Biochemist: The target is an AfsR/SARP family transcriptional regulator from Coprococcus comes: MSDHLPVLKVRLFGGFSASYGEIPVSFGRNTTTKAMKLLQILLYHGDTGISRDKLLDELYGREELADAANNLRVTAHRLKKIIVDAGLPSHDYINIKKGIYRWDAPMPTEVDAHQFKVLSKDVQTCTDKVKSWHFLRRSV

The starting minibinder is: NELERIADRHERIVKRLIREAKDKEIKRLLKKLLDQVYVAMEIESEVMKRIVLRGIRRSIELLAEAVEITNNS

Predicted complex (target, then binder):
């Protein structure tokens, strides 16, 4: 039964939107800009996750926020509630272990950023092969 | 703005690498990467645009090195 939960489909590009199965999901009209940015960053990184330091950089970047770490903690707690209140199954969607923030959902989550990750992986694989061949020639 | 300048620089570099690359697979990847630069230019979210452009920059760095190696072998 739980193995067949509807897919959460997320669009990050061309405007943020999501659907659970065929039902649109709204994260609320009053959700703060920082909470929505945090959600998008977590969805982009998916189950691989992102370190706290890198997340602070991506979320706050060039902003000089005196207490960015606390702002992140508060925002993450608010976001956990916002996700469930949007009508998704009750679950702790933001997993934080050993300083890594992960999207941790009970349903399959599809994100339109997948092609960027696939190409990045293909580039790494190809260039690793090129470097390996080059290294063997020089070493022999 | 800053992100637009970064995307423009990425486009110029990738186009140059496409012209220079002799290896067929590297050239194919560079062409796909150029398409992603154009997709990134249309991203409205500043946060998402920055993340994507950083990933593209890393791919450019890797492919530029690969072009040098394969062109000189």
């Amino acid at each position: 039964m739980s193995d067949h939960l509807p897919v959460l489909k997320v669009r990050l590009f061309g405007g943020f939107s999501a659907s659970y199965g065929e039902i649109p999901v709204s994260f609320g009209r009053n959700t703060t800009t920082k909470a929505m940015k945090l959600l998008q960053i977590l969805l982009y990184h998916g189950d691989t996750g992102i370190s706290r330091d890198k997340l602070l950089d991506e979320l706050y970047g060039r902003e000089e926020l005196a207490d960015a770490a606390n702002n992140l903690r508060v925002t993450a707690h608010r976001l956990k509630k916002i996700i469930v209140d949007a009508g998704l199954p009750s679950h702790d969607y933001i997993n934080i272990k050993k300083g890594i923030y992960r999207w941790d959902a009970p349903m399959p989550t599809e994100v339109d950023a997948h092609q960027f990750k696939v190409l990045s992986k293909d580039v790494q694989t190809c260039t690793d092969k090129v470097k390996s061949w080059h290294f063997l020639r020089r070493s022999v | 703005n800053e992100l637009e300048r970064i995307a423009d620089r990425h486009e110029r570099i990738v186009k140059r690498l496409i012209r220079e690359a002799k290896d067929k697979e590297i050239k194919r990847l560079l062409k796909k990467l150029l398409d992603q630069v154009y997709v990134a230019m249309e991203i409205e979210s500043e946060v998402m645009k920055r993340i994507v452009l950083r990933g593209i920059r890393r791919s450019i760095e890797l492919l530029a090195e690969a072009v040098e190696i394969t062109n000189n072998s």

Where does it sit?

Structural biologist: Its second and third helices lie across a mostly helical surface, running from the target's K37, Q40 and Y44, past F13, F116 and L119, to V123, V130 and H134. All structures and binding effects here are computed, not measured. Each step alters the best design so far, the parent.

Biochemist: Does A66->Y weaken or strengthen binding?

Structural biologist: It weakens predicted binding sharply. In the third helix, alanine only grazes the target's T127 and V130. Tyrosine presses on both and on K131, but the binder's L62, E65 and I69 lose contacts, including a salt bridge. The ring probably crowds a tight seam.

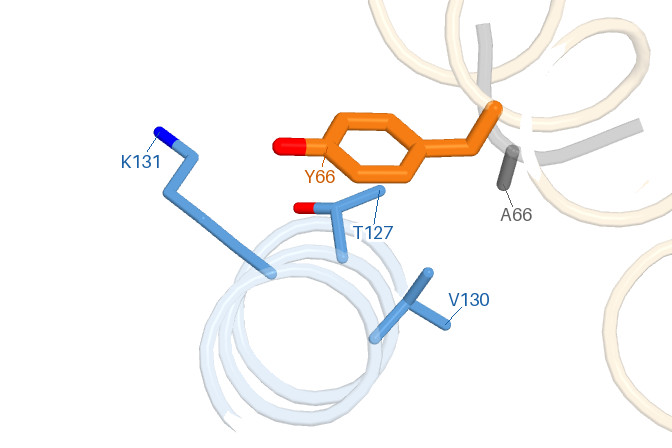
A66->Y beside target T127, V130 and K131, with the old side chain gray, the new orange and target residues blue. These views use one predicted model apiece and draw its polar contacts as dashes; the discussion ignores those that don't recur across predictions.

Biochemist: Does K32->M strengthen the binder's hold?

Structural biologist: No, predicted binding stays roughly where it was. Both side chains reach from the second helix to the target's L119, so a hydrocarbon stretch seems sufficient, charged or not.

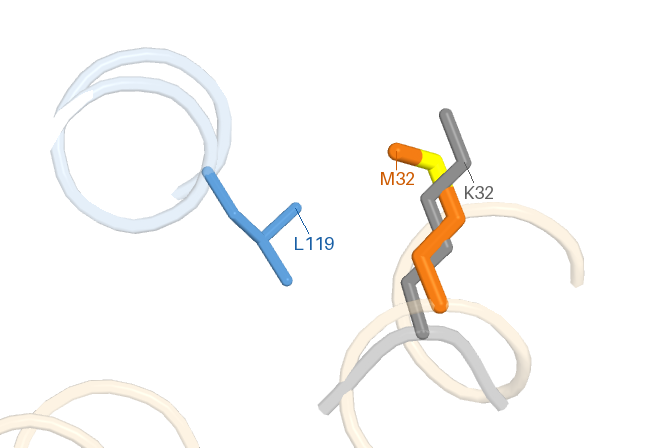
K32->M beside target L119.

Biochemist: Would you expect R57->K + S73->Q to help engagement?

Structural biologist: No, modelled engagement seems unaffected. Neither basic residue at binder position 57 makes lasting contact, and the terminal glutamine merely brushes the target's R137.

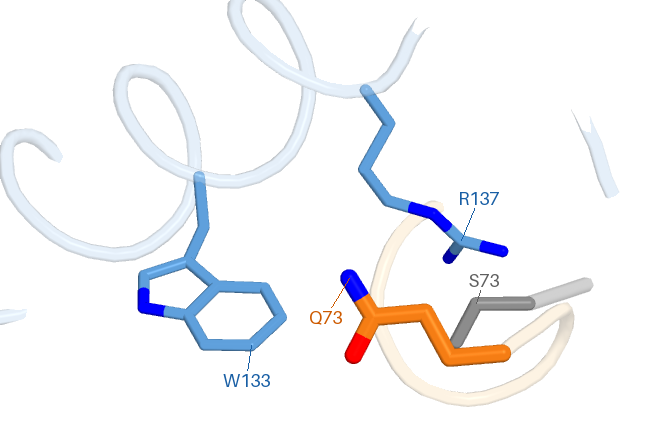
S73->Q near target W133 and R137.

Biochemist: Does M48->W weaken or strengthen binding?

Structural biologist: It weakens it, the models say. Early in the third helix, tryptophan meets the same target residues as methionine: L12, Q40 and Y44. Elsewhere, the binder's E2 loses a salt bridge and its S73 gains a hydrogen bond. The contacts give no clear cause, though the rigid ring may fit poorly.

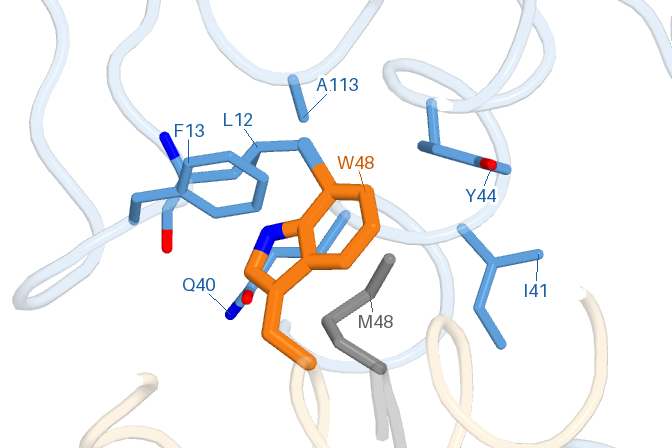
M48->W among target L12, F13, Q40, I41, Y44 and A113.

Biochemist: Does I69->V strengthen the hold?

Structural biologist: No, the prediction hardly moves. Near the third helix's end, valine still rests against the target's V130 and H134, so the extra carbon looks dispensable.

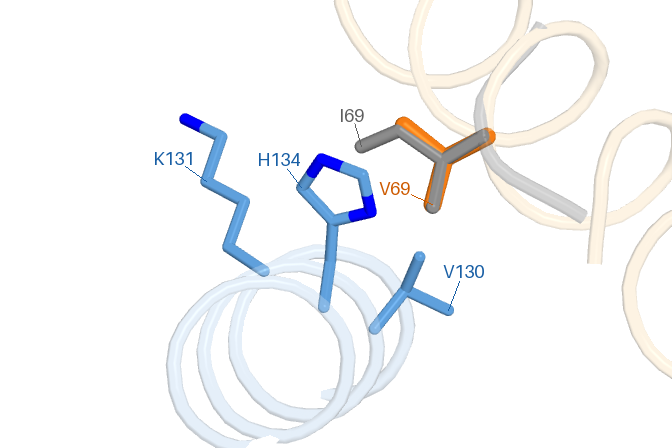
I69->V beside target V130, K131 and H134.

Biochemist: Would you expect Q36->N to help?

Structural biologist: No, computed engagement looks unchanged. This second-helix glutamine hydrogen-bonds to the target's Q115 backbone and lies against F116 and L119. The shorter asparagine still bonds to Q115 and touches F116, but loses L119, apparently cheaply.

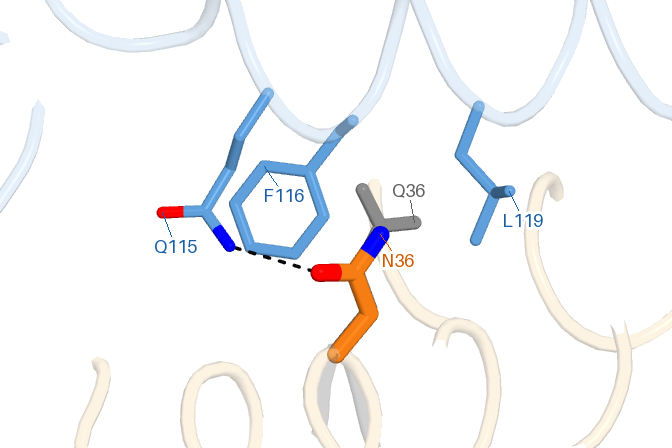
Q36->N beside target Q115, F116 and L119.

Biochemist: Does I26->H + Q36->N weaken or strengthen binding?

Structural biologist: Neither; it's steady in the models. Histidine, like isoleucine, only skims the target's C126 and V130 from the second helix. Asparagine here touches target F116 and L119 without the hydrogen bond. The starting design remains the parent.

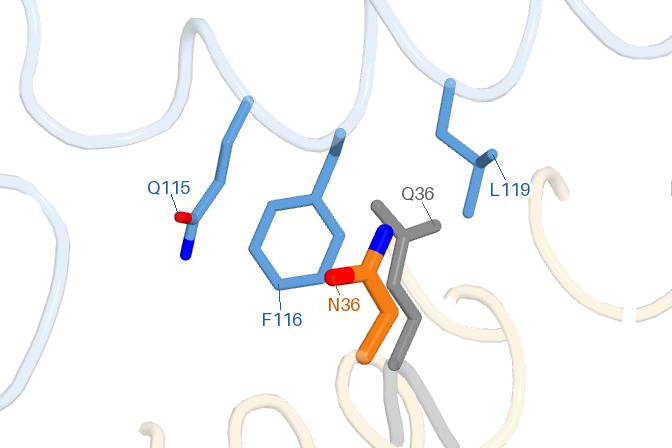
Q36->N, made alongside I26->H, near target Q115, F116 and L119.

Biochemist: Does I43->T + S59->N strengthen the hold?

Structural biologist: Yes, it strengthens predicted binding, and both substitutions enter the parent. In the loop, threonine keeps isoleucine's contact with the target's F13. In the third helix, asparagine retains serine's contact with target V123 and adds a hydrogen bond to S120. The binder's L29 also gains target D122 and V123. Packing may have improved, but neither substitution can take the credit alone.

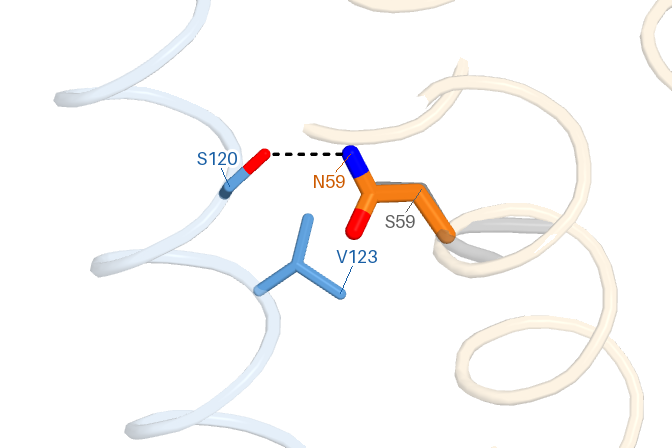
S59->N, made alongside I43->T, near target S120 and V123.

Biochemist: Would you expect L29->S + Q36->N to help?

Structural biologist: No, it should hinder engagement severely, by the prediction. The second-helix leucine covers the target's D122, V123 and C126, whereas small, polar serine leaves them and scarcely reaches L119. Asparagine keeps only target F116. I suspect the lost leucine packing, though both changed together.

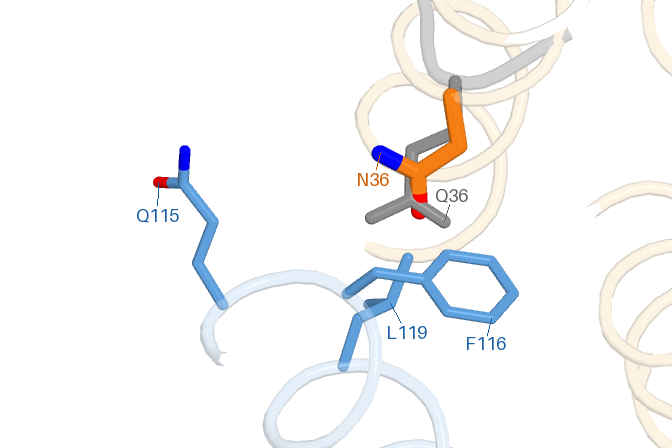
Q36->N, made alongside L29->S, near target Q115, F116 and L119.

Biochemist: Does Q36->N alone weaken or strengthen this parent's binding?

Structural biologist: Neither; the computed binding is steady. Asparagine again touches only the target's F116, giving up Q115 and L119. That points to L29->S as the cause of the previous step's drop.

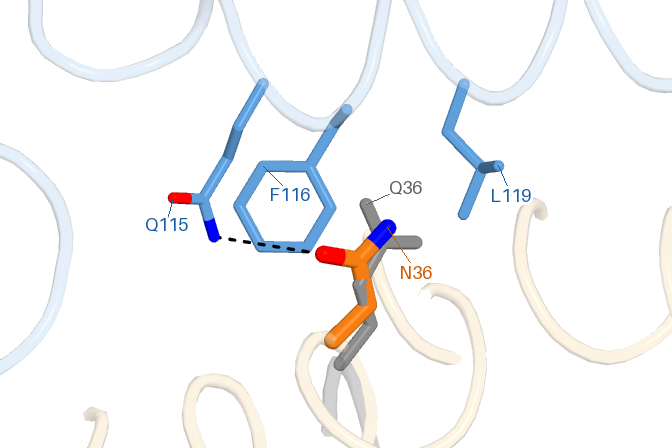
Q36->N beside target Q115, F116 and L119.

Biochemist: Does Q36->E strengthen the hold?

Structural biologist: No, predicted binding stays about level. Glutamate keeps the contacts with target F116 and L119 but cannot donate a hydrogen bond to the Q115 backbone. That bond seems to contribute little.

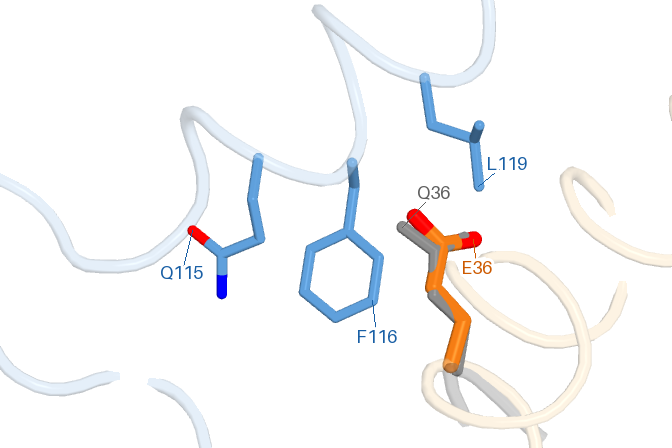
Q36->E beside target Q115, F116 and L119.

Biochemist: Would you expect I26->K + L33->T to help?

Structural biologist: No, engagement seems unaffected in the models. Lysine stays as distant from the target's C126 and V130 as isoleucine was, and threonine loosens the second helix's contact with target L119. Both positions appear tolerant.

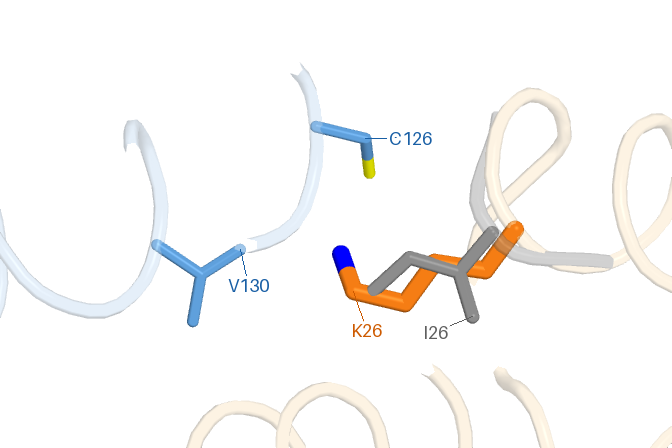
I26->K, made alongside L33->T, near target C126 and V130.

Biochemist: Does N59->D weaken or strengthen binding?

Structural biologist: Neither, as predicted here. Aspartate stays against the target's V123 but drops the hydrogen bond to S120, so that bond alone is unlikely to explain the gain from I43->T + S59->N.

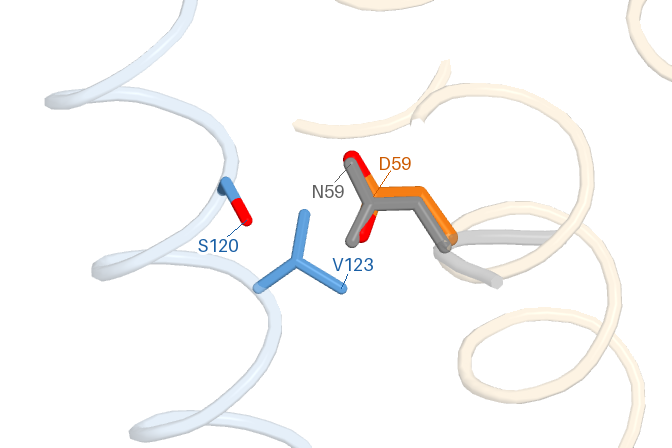
N59->D beside target S120 and V123.

Biochemist: Does E25->F strengthen the hold?

Structural biologist: No, modelled binding stays much the same. Phenylalanine settles against the target's C126, which the second-helix glutamate only grazed. A ring at the interface's edge may bury too little to matter.

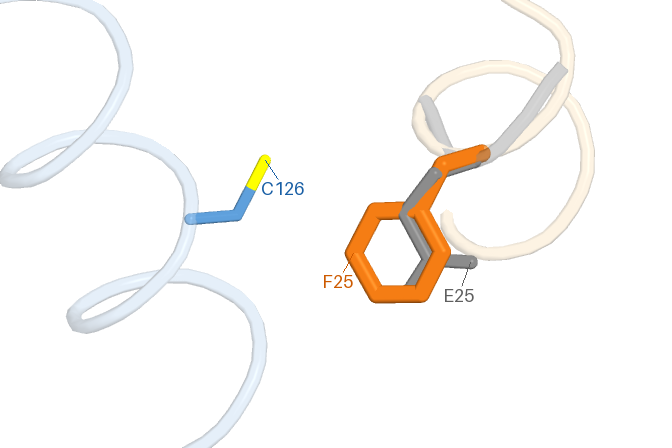
E25->F beside target C126.

Biochemist: Would you expect Q36->F to help?

Structural biologist: Yes, it should help according to the models, and it joins the parent. Phenylalanine gives up the hydrogen bond but lies against the target's Q115, F116 and L119 and reaches F13. The binder's I56 also gains target F116. A ring probably suits this aromatic, greasy patch better than glutamine, asparagine or glutamate.

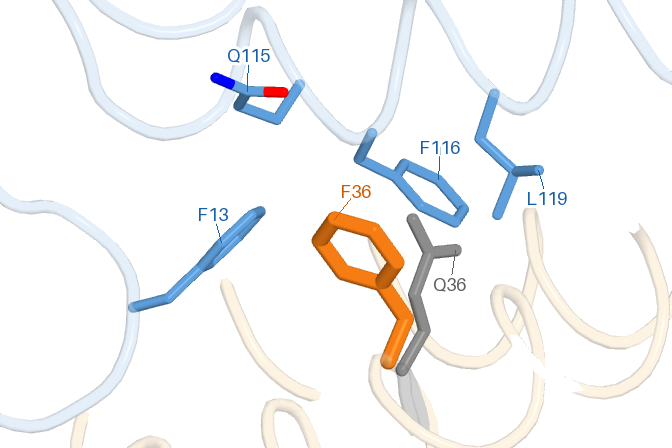
Q36->F among target F13, Q115, F116 and L119.

Biochemist: Does R54->Y + S73->I weaken or strengthen binding?

Structural biologist: Neither; the prediction is steady. Tyrosine forfeits the third-helix arginine's salt bridge with target E58 and finds no stable partner. Isoleucine trades serine's contact with target W133 for a faint touch on R137. Neither original contact looks essential.

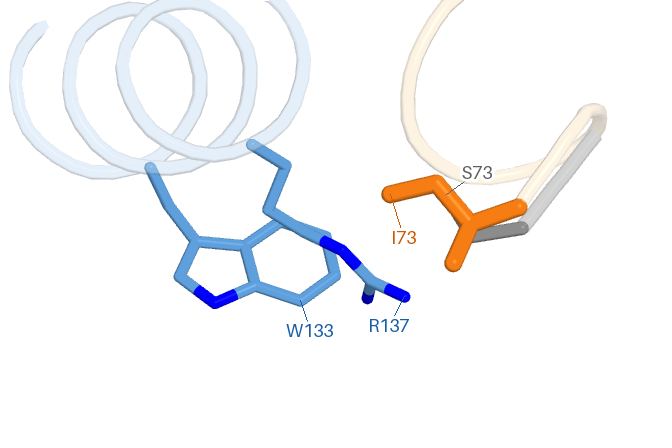
S73->I, made alongside R54->Y, near target W133 and R137.

Biochemist: Does M48->I strengthen the hold?

Structural biologist: Yes, it strengthens predicted binding and is kept. Isoleucine holds the target's L12 and Q40 while releasing I41 and Y44. The binder's R54 switches its salt bridge from target E58 to D57, and its T43 loses target F13 and G14. The contacts don't explain the gain, but since tryptophan did worse, a compact side chain may fit best.

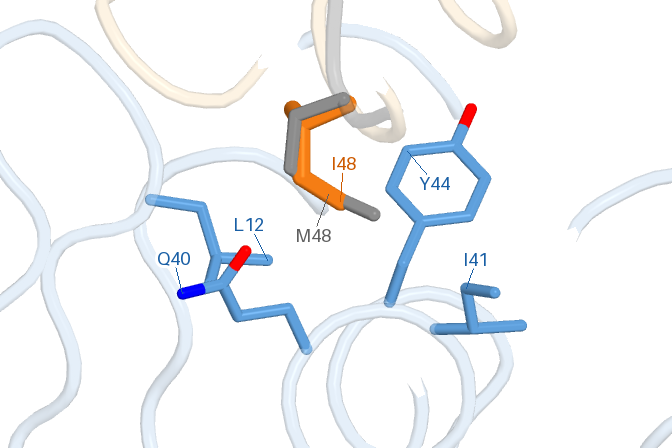
M48->I among target L12, Q40, I41 and Y44.

Biochemist: Which design comes out best overall?

Structural biologist: The one carrying Q36->F + I43->T + M48->I + S59->N. Its predicted binding is far better than the starting design's, with a confidently modelled interface: NELERIADRHERIVKRLIREAKDKEIKRLLKKLLDFVYVAMETESEVIKRIVLRGIRRNIELLAEAVEITNNS

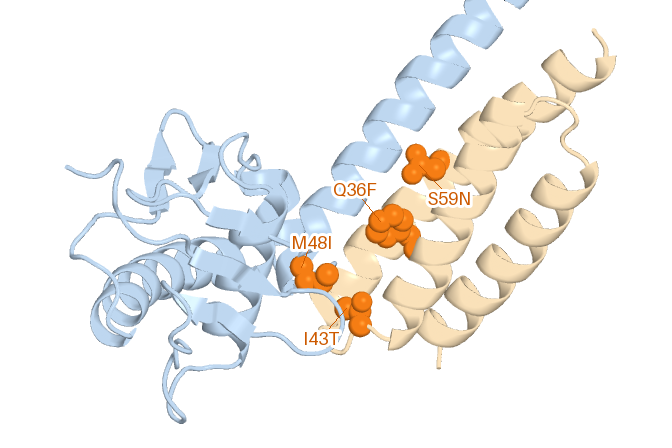
The final complex, with the target pale blue, the binder pale orange and side chains that differ from the start as orange spheres.

Biochemist: So what does this target want from a binder?

Structural biologist: The predictions favor well-fitted hydrophobic packing: leucine at binder position 29 against the target's D122, V123 and C126, an aromatic ring at 36 against target F13, F116 and L119, and compact isoleucine at 48 against target L12 and Q40. Threonine at 43 and asparagine at 59 are favored as a pair. The binder's V39, V47, I51, V52, L62 and L63 also line the interface, though no step varies them.

Binder positions 25, 26, 32, 33, 54, 57, 69 and 73 tolerate the substitutions tried, and individual hydrogen bonds seem to matter little. The predictions argue against tryptophan at 48, a small polar residue at 29, and a bulky ring at 66, where alanine sits close to the target's V130.